Target, a MarR family DNA-binding transcriptional regulator from Actinomycetes: MESPHASRHPHDPVPPHDPSRSHDPSRSHDPGRSHDPGRSHDPGRSHDPGRSHEETPASWEGLPSWLLAQTAHHAGRLVAEGFSSVGGRGYHYRLLAALEQYGPASQAALGRRSGIHVSDMVATINELAERELVERAPDPSDRRRNIISPTTAGKRQLRRLEEQLAERQDELLAPLSAEEREQLTGLLSKLLDHHNRLAGARGEPRR

Starting binder, a nanobody (VHH) of 113 residues: QVQLQESGGGLVQAGGSLRLSCAASGNTDSIRSMGWYRQAPGKEREFVAAISFPGITNYADSVKGRFTISRDNAKNTVYLQMNSLKPEDTAVYYCASNGRRYWGQGTQVTVSS

Backbone model:
Amino acid sequence: MESPHASRHPHDPVPPHDPSRSHDPSRSHDPGRSHDPGRSHDPGRSHDPGRSHEETPASWEGLPSWLLAQTAHHAGRLVAEGFSSVGGRGYHYRLLAALEQYGPASQAALGRRSGIHVSDMVATINELAERELVERAPDPSDRRRNIISPTTAGKRQLRRLEEQLAERQDELLAPLSAEEREQLTGLLSKLLDHHNRLAGARGEPRR
Amino acid sequence: QVQLQESGGGLVQAGGSLRLSCAASGNTDSIRSMGWYRQAPGKEREFVAAISFPGITNYADSVKGRFTISRDNAKNTVYLQMNSLKPEDTAVYYCASNGRRYWGQGTQVTVSS
């Protein structure tokens, strides 16, 4: 997520709009703006601008949901900075990684595999093609469509993006021991699997 | 619902090498990382190495530079290449996924001096 309007006031849990994501600029309208539980239940405590947060944390800052949301913001920032430092973006990584994992593909198949919204696929492919990181060729079985393939430079760029991703994980997790990092992965995976299963139970198609 | 099967353990002389494998089956789409832990007699189980499925690796300090974890995406299989083995590496090695959520049955590695 790219958030140039991050508040200088750390008591505000999020800028006025939900951080929903950096990958869908059309999703700025959050119809169910949820209250920050700690914010709506502030027991009349006034925010003294002269006080250190280390000395008097707000009551909601102990909630796991708050901690998770704030940490995720830093994770997104670090990954985006890493990709940017090698001239890349998250969509570049997703598209090049999908090509590496699944092989050359049509734009439609690549969209499904990369998770890039269709509205962004053309622009992303054009960006990479202009930089000679991918190439288009007519599909031998259907000349009305193109197959997208990585170039040698595109494969090299993927390696640079992967290196940055690894470095940003180390930066994010620096205060954790190797064992604590694996414990964190386990806990986050358990939560994610649970909530993904519930989303699937709402009747959303599974691939 | 994930099953993990280790292989490749055995007896090796100090300074030698050994390669462990761990194959995952079952609901493998839920796997986000795989790794290795070990337990020597009379000691607690300790972390050795892990690899996440974009390929990010994580190693305990005691094995850095000597052990290498790698992954074959097509086969849901993870390998632990163990070089420059020491008697202190003697343990039962367990494969685990998702940070200790699923465990294999373990494979014995014995390093003789």
């Amino acid at each position: 997520m790219e958030s140039p309007h991050a508040s200088r006031h750390p008591h505000d849990p999020v800028p006025p709009h939900d951080p929903s994501r950096s990958h869908d600029p059309s999703r700025s309208h959050d119809p169910g703006r949820s209250h920050d539980p700690g914010r709506s239940h502030d027991p009349g405590r006034s925010h003294d601008p002269g006080r250190s947060h280390e000395e008097t944390p707000a009551s909601w800052e102990g909630l796991p949901s708050w901690l998770l949301a704030q940490t995720a913001h830093h994770a997104g920032r670090l990954v985006a900075e890493g990709f940017s430092s090698v001239g890349g973006r998250g969509y570049h990584y997703r598209l090049l990684a999908a090509l590496e994992q699944y092989g050359p593909a049509s734009q439609a198949a690549l969209g499904r595999r990369s998770g890039i919204h269709v509205s962004d696929m053309v622009a992303t492919i054009n960006e990479l093609a202009e930089r000679e990181l991918v190439e288009r060729a007519p599909d031998p079985s259907d000349r009305r469509r193109n197959i997208i393939s990585p170039t040698t430079a595109g494969k090299r760029q993927l390696r640079r993006l992967e290196e940055q991703l690894a470095e940003r994980q180390d930066e994010l997790l620096a205060p954790l021991s190797a064992e604590e990092r694996e414990q964190l992965t386990g806990l986050l995976s358990k939560l994610l699997d649970h909530h993904n299963r519930l989303a699937g139970a709402r009747g959303e198609p599974r691939r | 619902q994930v099953q993990l099967q280790e292989s490749g353990g055995g007896l090796v002389q100090a300074g030698g090498s050994l390669r462990l494998s761990c194959a995952a089956s079952g609901n493998t789409d839920s796997i986000r990382s795989m790794g290795w832990y070990r337990q020597a007699p009379g000691k607690e189980r300790e972390f050795v190495a892990a690899i996440s499925f974009p390929g990010i690796t994580n190693y305990a300090d005691s094995v850095k530079g000597r052990f290498t974890i790698s992954r074959d995406n097509a086969k849901n299989t993870v390998y632990l290449q163990m070089n420059s083995l020491k008697p202190e590496d003697t343990a039962v090695y367990y494969c685990a996924s998702n940070g200790r959520r699923y465990w294999g049955q373990g494979t014995q590695v014995t390093v003789s001096s």

The site lies mainly on helices toward the target's C-terminus. Binder F47 lies against target A178, E179 and E182, and binder A50 also meets E182. Binder N58 hydrogen-bonds to E182 and the backbone of A178, while binder I56 rests on target A166. Binder R32 and R101 form salt bridges with target D193, and binder R100 pairs with E179.

Residues are numbered sequentially along each chain, without an antibody numbering scheme. Every structure and every effect on binding described here is a computational prediction, not a measurement.

The first step, G55F in CDR2, is predicted to strengthen binding. Glycine has no lasting contact with the target, whereas phenylalanine lies against target E162 and L165. The ring probably helps by covering the leucine and the nonpolar stem of the glutamate, even though binder F47 loses touch with target E179. The mutation is kept.

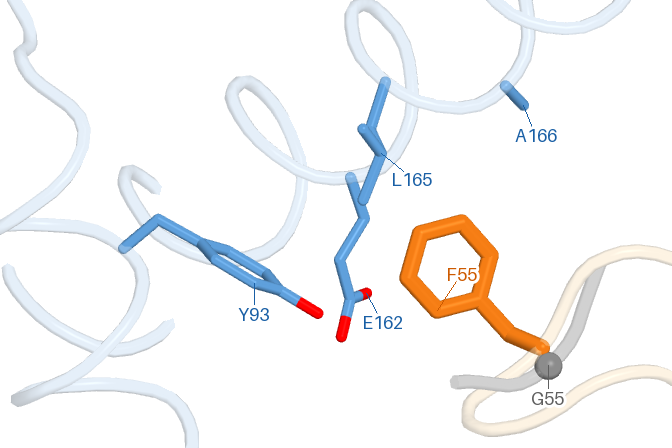
G55F with target Y93, E162, L165 and A166, showing the old residue in gray, the new one in orange and the target residues in blue. Here and below, any dashes link polar atoms that lie close in one sampled model; the text follows the consensus of the predictions, so the two can differ.

F53N, in the same loop, leaves predicted binding about where it was. Neither the aromatic ring nor the small polar amide holds a steady contact with the target, so the exchange appears to cost and gain little. F53 stays.

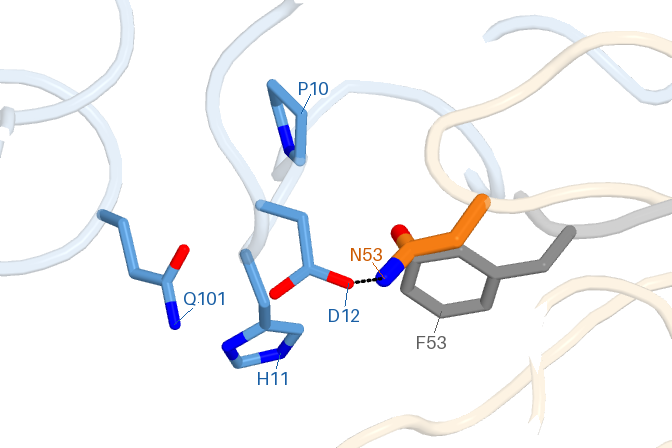
F53N with target P10, H11, D12 and Q101.

In CDR3, N98S performs about as well in silico as the best design so far. Asparagine only grazes target G186, S189 and D193. With the shorter serine, the binder shifts and the residue brushes G186 alone. Such marginal contacts seem to matter little, and the mutation is not carried forward.

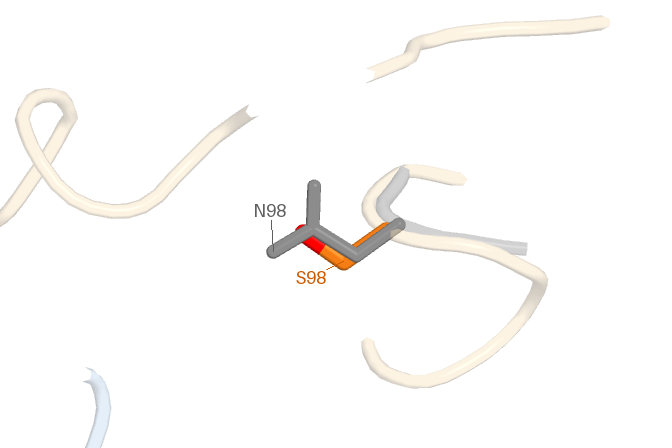
N98S, with the earlier binder superimposed on the new pose and no target residue near enough to draw.

I56K in CDR2 is predicted to destabilize the complex. Isoleucine sits against target A166 and Q169. Lysine instead forms a salt bridge with target D170, but also brings its positive charge close to target R181. The binder moves, its R32 leaves target L192, and its N58 loses the hydrogen bond to the target A178 backbone. The new ion pair probably cannot repay the repulsion and the lost packing, and I56 is retained.

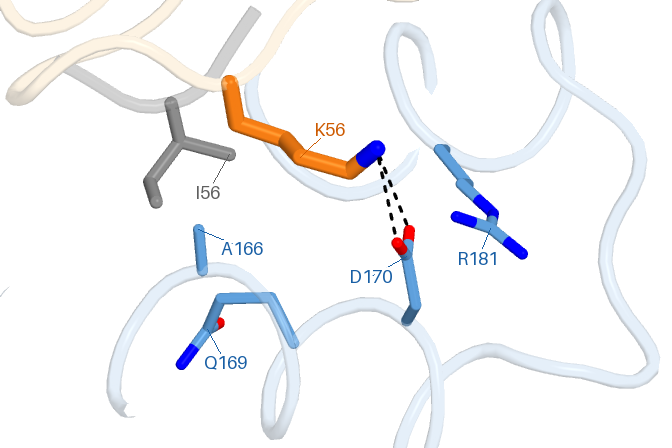
I56K with target A166, Q169, D170 and R181.

The CDR3 mutation R101F is expected neither to help nor to hurt. Arginine pairs with target D193 but also lies near the like-charged target R197. Phenylalanine gives up both the attraction and the repulsion and leans on target K190. Elsewhere, binder S33 gains a hydrogen bond to target E182, and binder F47 and N58 meet target E179 and R181, respectively. The changes may roughly cancel, and the mutation is set aside.

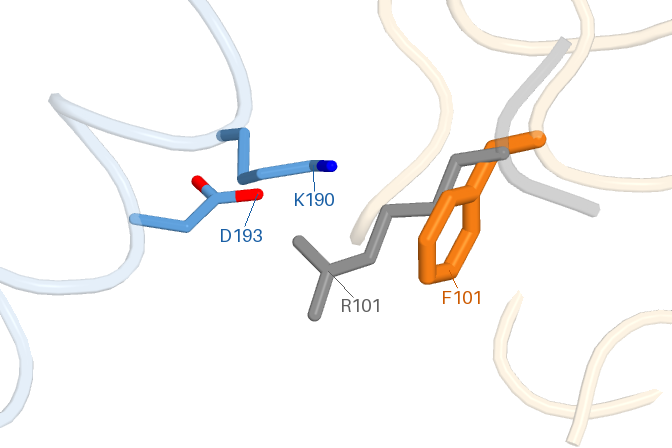
R101F with target K190 and D193.

With N98H, the predicted stability of the complex is essentially unchanged. Histidine replaces the glancing contacts of asparagine with a hydrogen bond to target D193, and in the shifted pose binder R100 forms a salt bridge with target E179. Polar groups must shed water to pair, which may explain why the added bonds bring no clear gain. N98 remains.

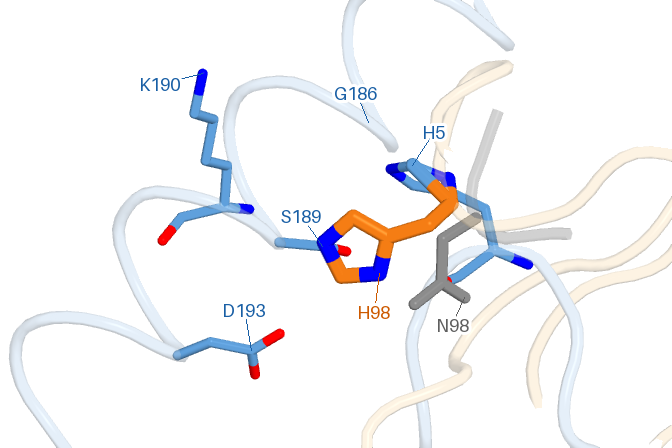
N98H with target H5, G186, S189, K190 and D193.

S52G and I56L, made together in CDR2, roughly match the best design so far in silico. Glycine drops the faint contact of serine with target T185, while leucine covers target A166 and Q169 as isoleucine does. Binder N58 loses its hydrogen bond to the target backbone, but binder S33 gains one to target E182, and binder F47 and R100 settle against target E179 and Q183, respectively. Position 56 appears to accept a similar aliphatic side chain, although neither mutation is tested alone. The pair is not kept.

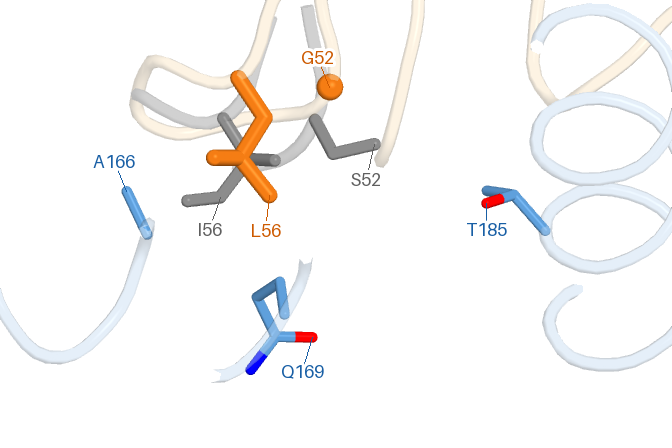
I56L and S52G with target A166, Q169 and T185.

Combining F53R in CDR2 with R100W in CDR3 is predicted to weaken binding sharply. Beforehand, F53 has no stable partner and R100 only skims target Q183. The variant cannot be placed on the target with confidence, so contacts do not explain the loss, and it cannot be assigned to either mutation. Both are discarded.

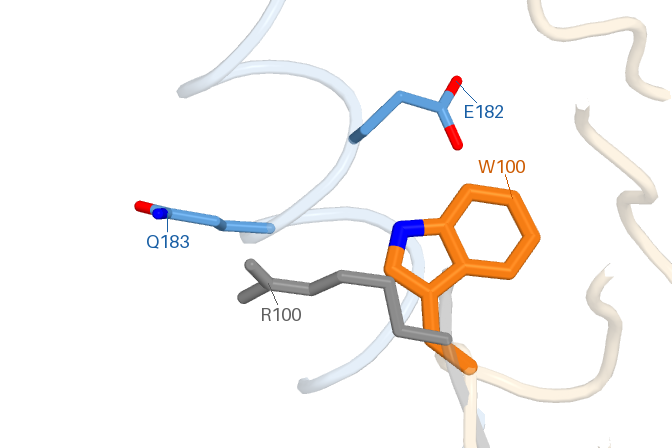
R100W with target E182 and Q183, the variant superimposed on the earlier design's pose.

R32W in CDR1 underperforms in silico. Arginine lies along target L192 and forms a salt bridge with target D193, despite the nearby positive charge of target R206. Tryptophan presses against target S189 and D193 as the binder repositions. A neutral ring cannot balance the charge of the aspartate, so the lost salt bridge is a likely cause, perhaps along with the lost L192 contact. R32 stays.

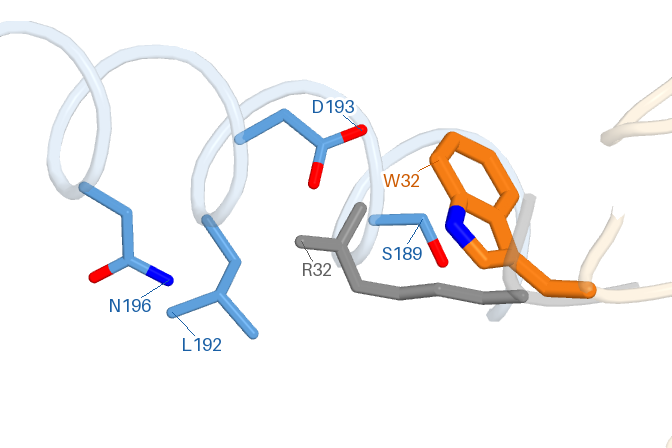
R32W with target S189, L192, D193 and N196.

Together, A50W in CDR2 and G99A in CDR3 are expected to hurt. Both original residues lightly touch target E182, and the glycine also grazes target G186. Tryptophan now sits firmly on E182 and alanine on G186. Binder Y37 gains a hydrogen bond and binder R100 a salt bridge, both with E182, while binder N58 loses its bond to the target A178 backbone. Crowding around E182 is a possible cause, but the contacts give no clear explanation and the mutations are not separated here. Neither is adopted.

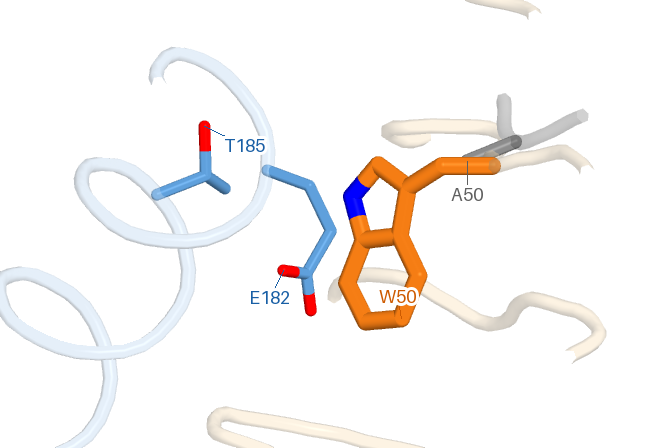
A50W with target E182 and T185.

G99T alone has no appreciable effect on predicted binding. Threonine turns the light contact of glycine with target G186 into closer packing, and the binder adjusts its position. Since position 99 tolerates a residue larger than alanine, A50W is the likelier source of the loss in the previous step. G99 is retained.

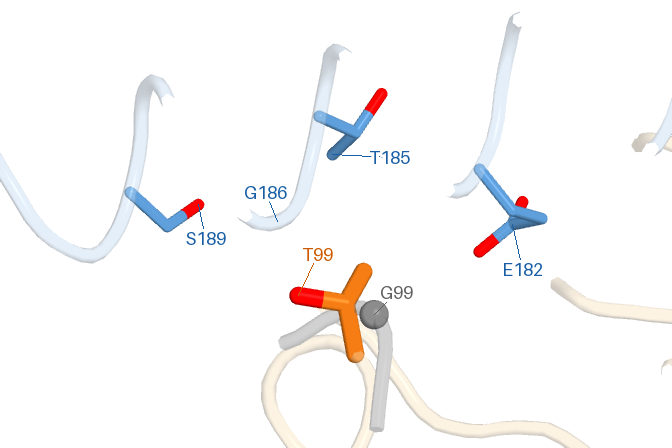
G99T with target E182, T185, G186 and S189.

N98Q comes out about level in silico with the best design so far. The longer amide reaches target D193 and hydrogen-bonds to it, where asparagine makes only slight contact, and binder F47 regains target E179. As with histidine, a bond from this position to D193 brings no evident benefit, and N98 stays.

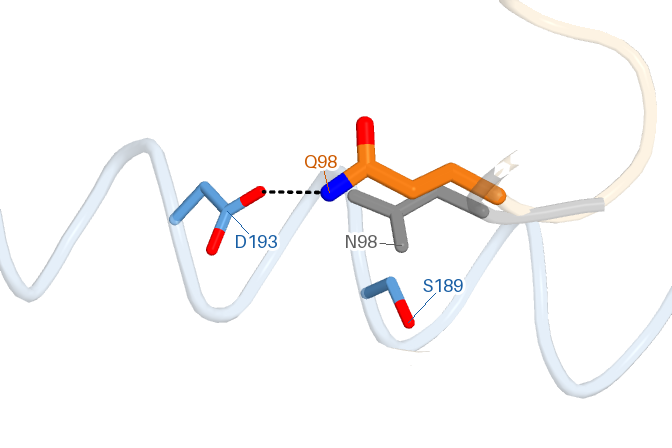
N98Q with target S189 and D193.

F53M is predicted to stabilize the complex. Where phenylalanine has no persistent contact, methionine lightly touches target Y93 and L165, while binder I56 loses contact with target Q169. The flexible, nonpolar chain may fit beside binder F55 more easily than a rigid ring or a polar amide, though such slight contacts explain the gain only in part. The best design so far now carries G55F and F53M.

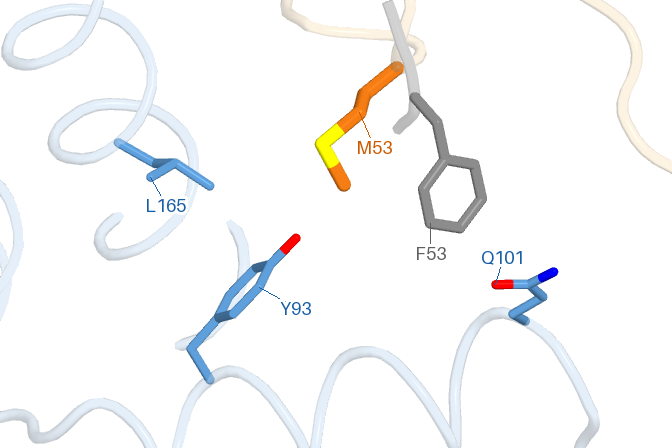
F53M with target Y93, Q101 and L165.

The CDR2 pair F55H and N58T is predicted to weaken binding. F55 by now covers target Y93, E162 and L165, whereas histidine merely brushes E162. Threonine stays against target A178 but lacks the hydrogen bonds that asparagine makes to that residue's backbone and to target E182. The binder shifts, bringing its I56 onto target L165 and Q169. Lost nonpolar packing, lost hydrogen bonds or both could be responsible, and neither mutation is kept.

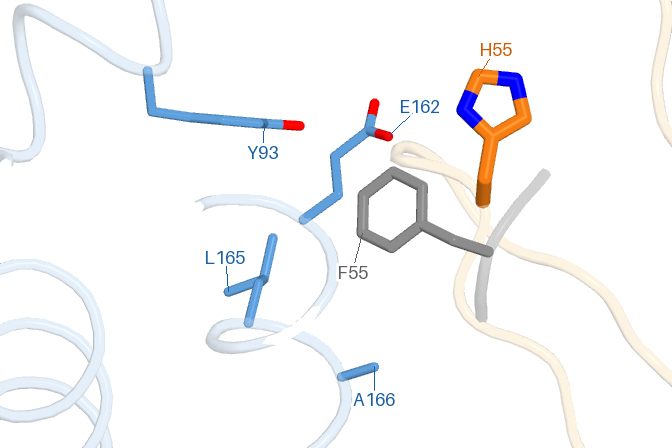
F55H with target Y93, E162, L165 and A166.

A variant with Y59R in CDR2 and R101T in CDR3 outperforms the best design so far in silico. Position 59 only grazes target A178, as either tyrosine or arginine. Threonine at 101 gives up the salt bridge with target D193 and just reaches target K190. The new contacts appear mainly elsewhere: binder S33 and the backbone of binder G99 hydrogen-bond to target E182, and binder N58 rests on target R181. The benefit may therefore be indirect, through better seating around E182, and neither mutation can be credited alone. Both are carried forward.

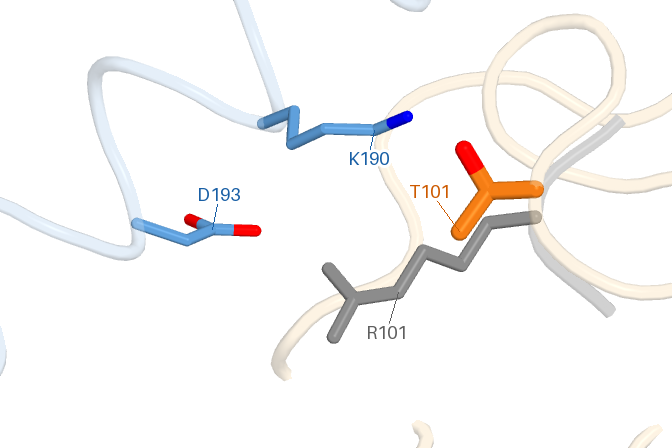
R101T with target K190 and D193.

The best design overall carries F53M, G55F, Y59R and R101T: QVQLQESGGGLVQAGGSLRLSCAASGNTDSIRSMGWYRQAPGKEREFVAAISMPFITNRADSVKGRFTISRDNAKNTVYLQMNSLKPEDTAVYYCASNGRTYWGQGTQVTVSS

It is predicted to bind far more strongly than the starting nanobody, and its interface is modelled with moderate confidence.

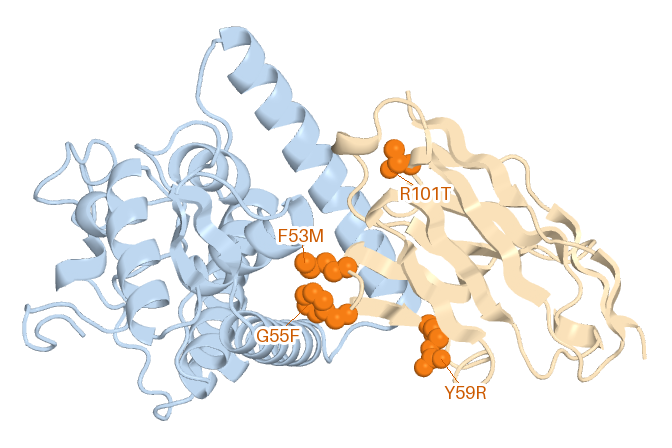
The whole final complex, with the target in pale blue, the binder in pale orange and the side chains from F53M, G55F, Y59R and R101T as orange spheres.

Against this target, the predictions favor nonpolar CDR2 side chains on the patch formed by target Y93, E162, L165 and A166: phenylalanine at binder position 55, methionine at 53 and an aliphatic residue at 56. Around target A178 to E182, the favored design keeps binder F47 and a small A50 for packing, with hydrogen bonds from binder S33, N58 and the G99 backbone. Arginine is preferred to tryptophan at binder position 32, opposite target D193. Binder R100 pairs with target E179, although its contribution is never isolated. Binder position 98 accepts several polar residues, and position 101 does not need its salt bridge.

The predictions argue against lysine at binder position 56, near target R181, and probably against a bulky residue at 50. They also disfavor F55H combined with N58T and, most strongly, F53R combined with R100W. An added hydrogen bond or salt bridge is not enough by itself to improve predicted binding here, and the gains traceable to single mutations come from nonpolar side chains placed near target L165.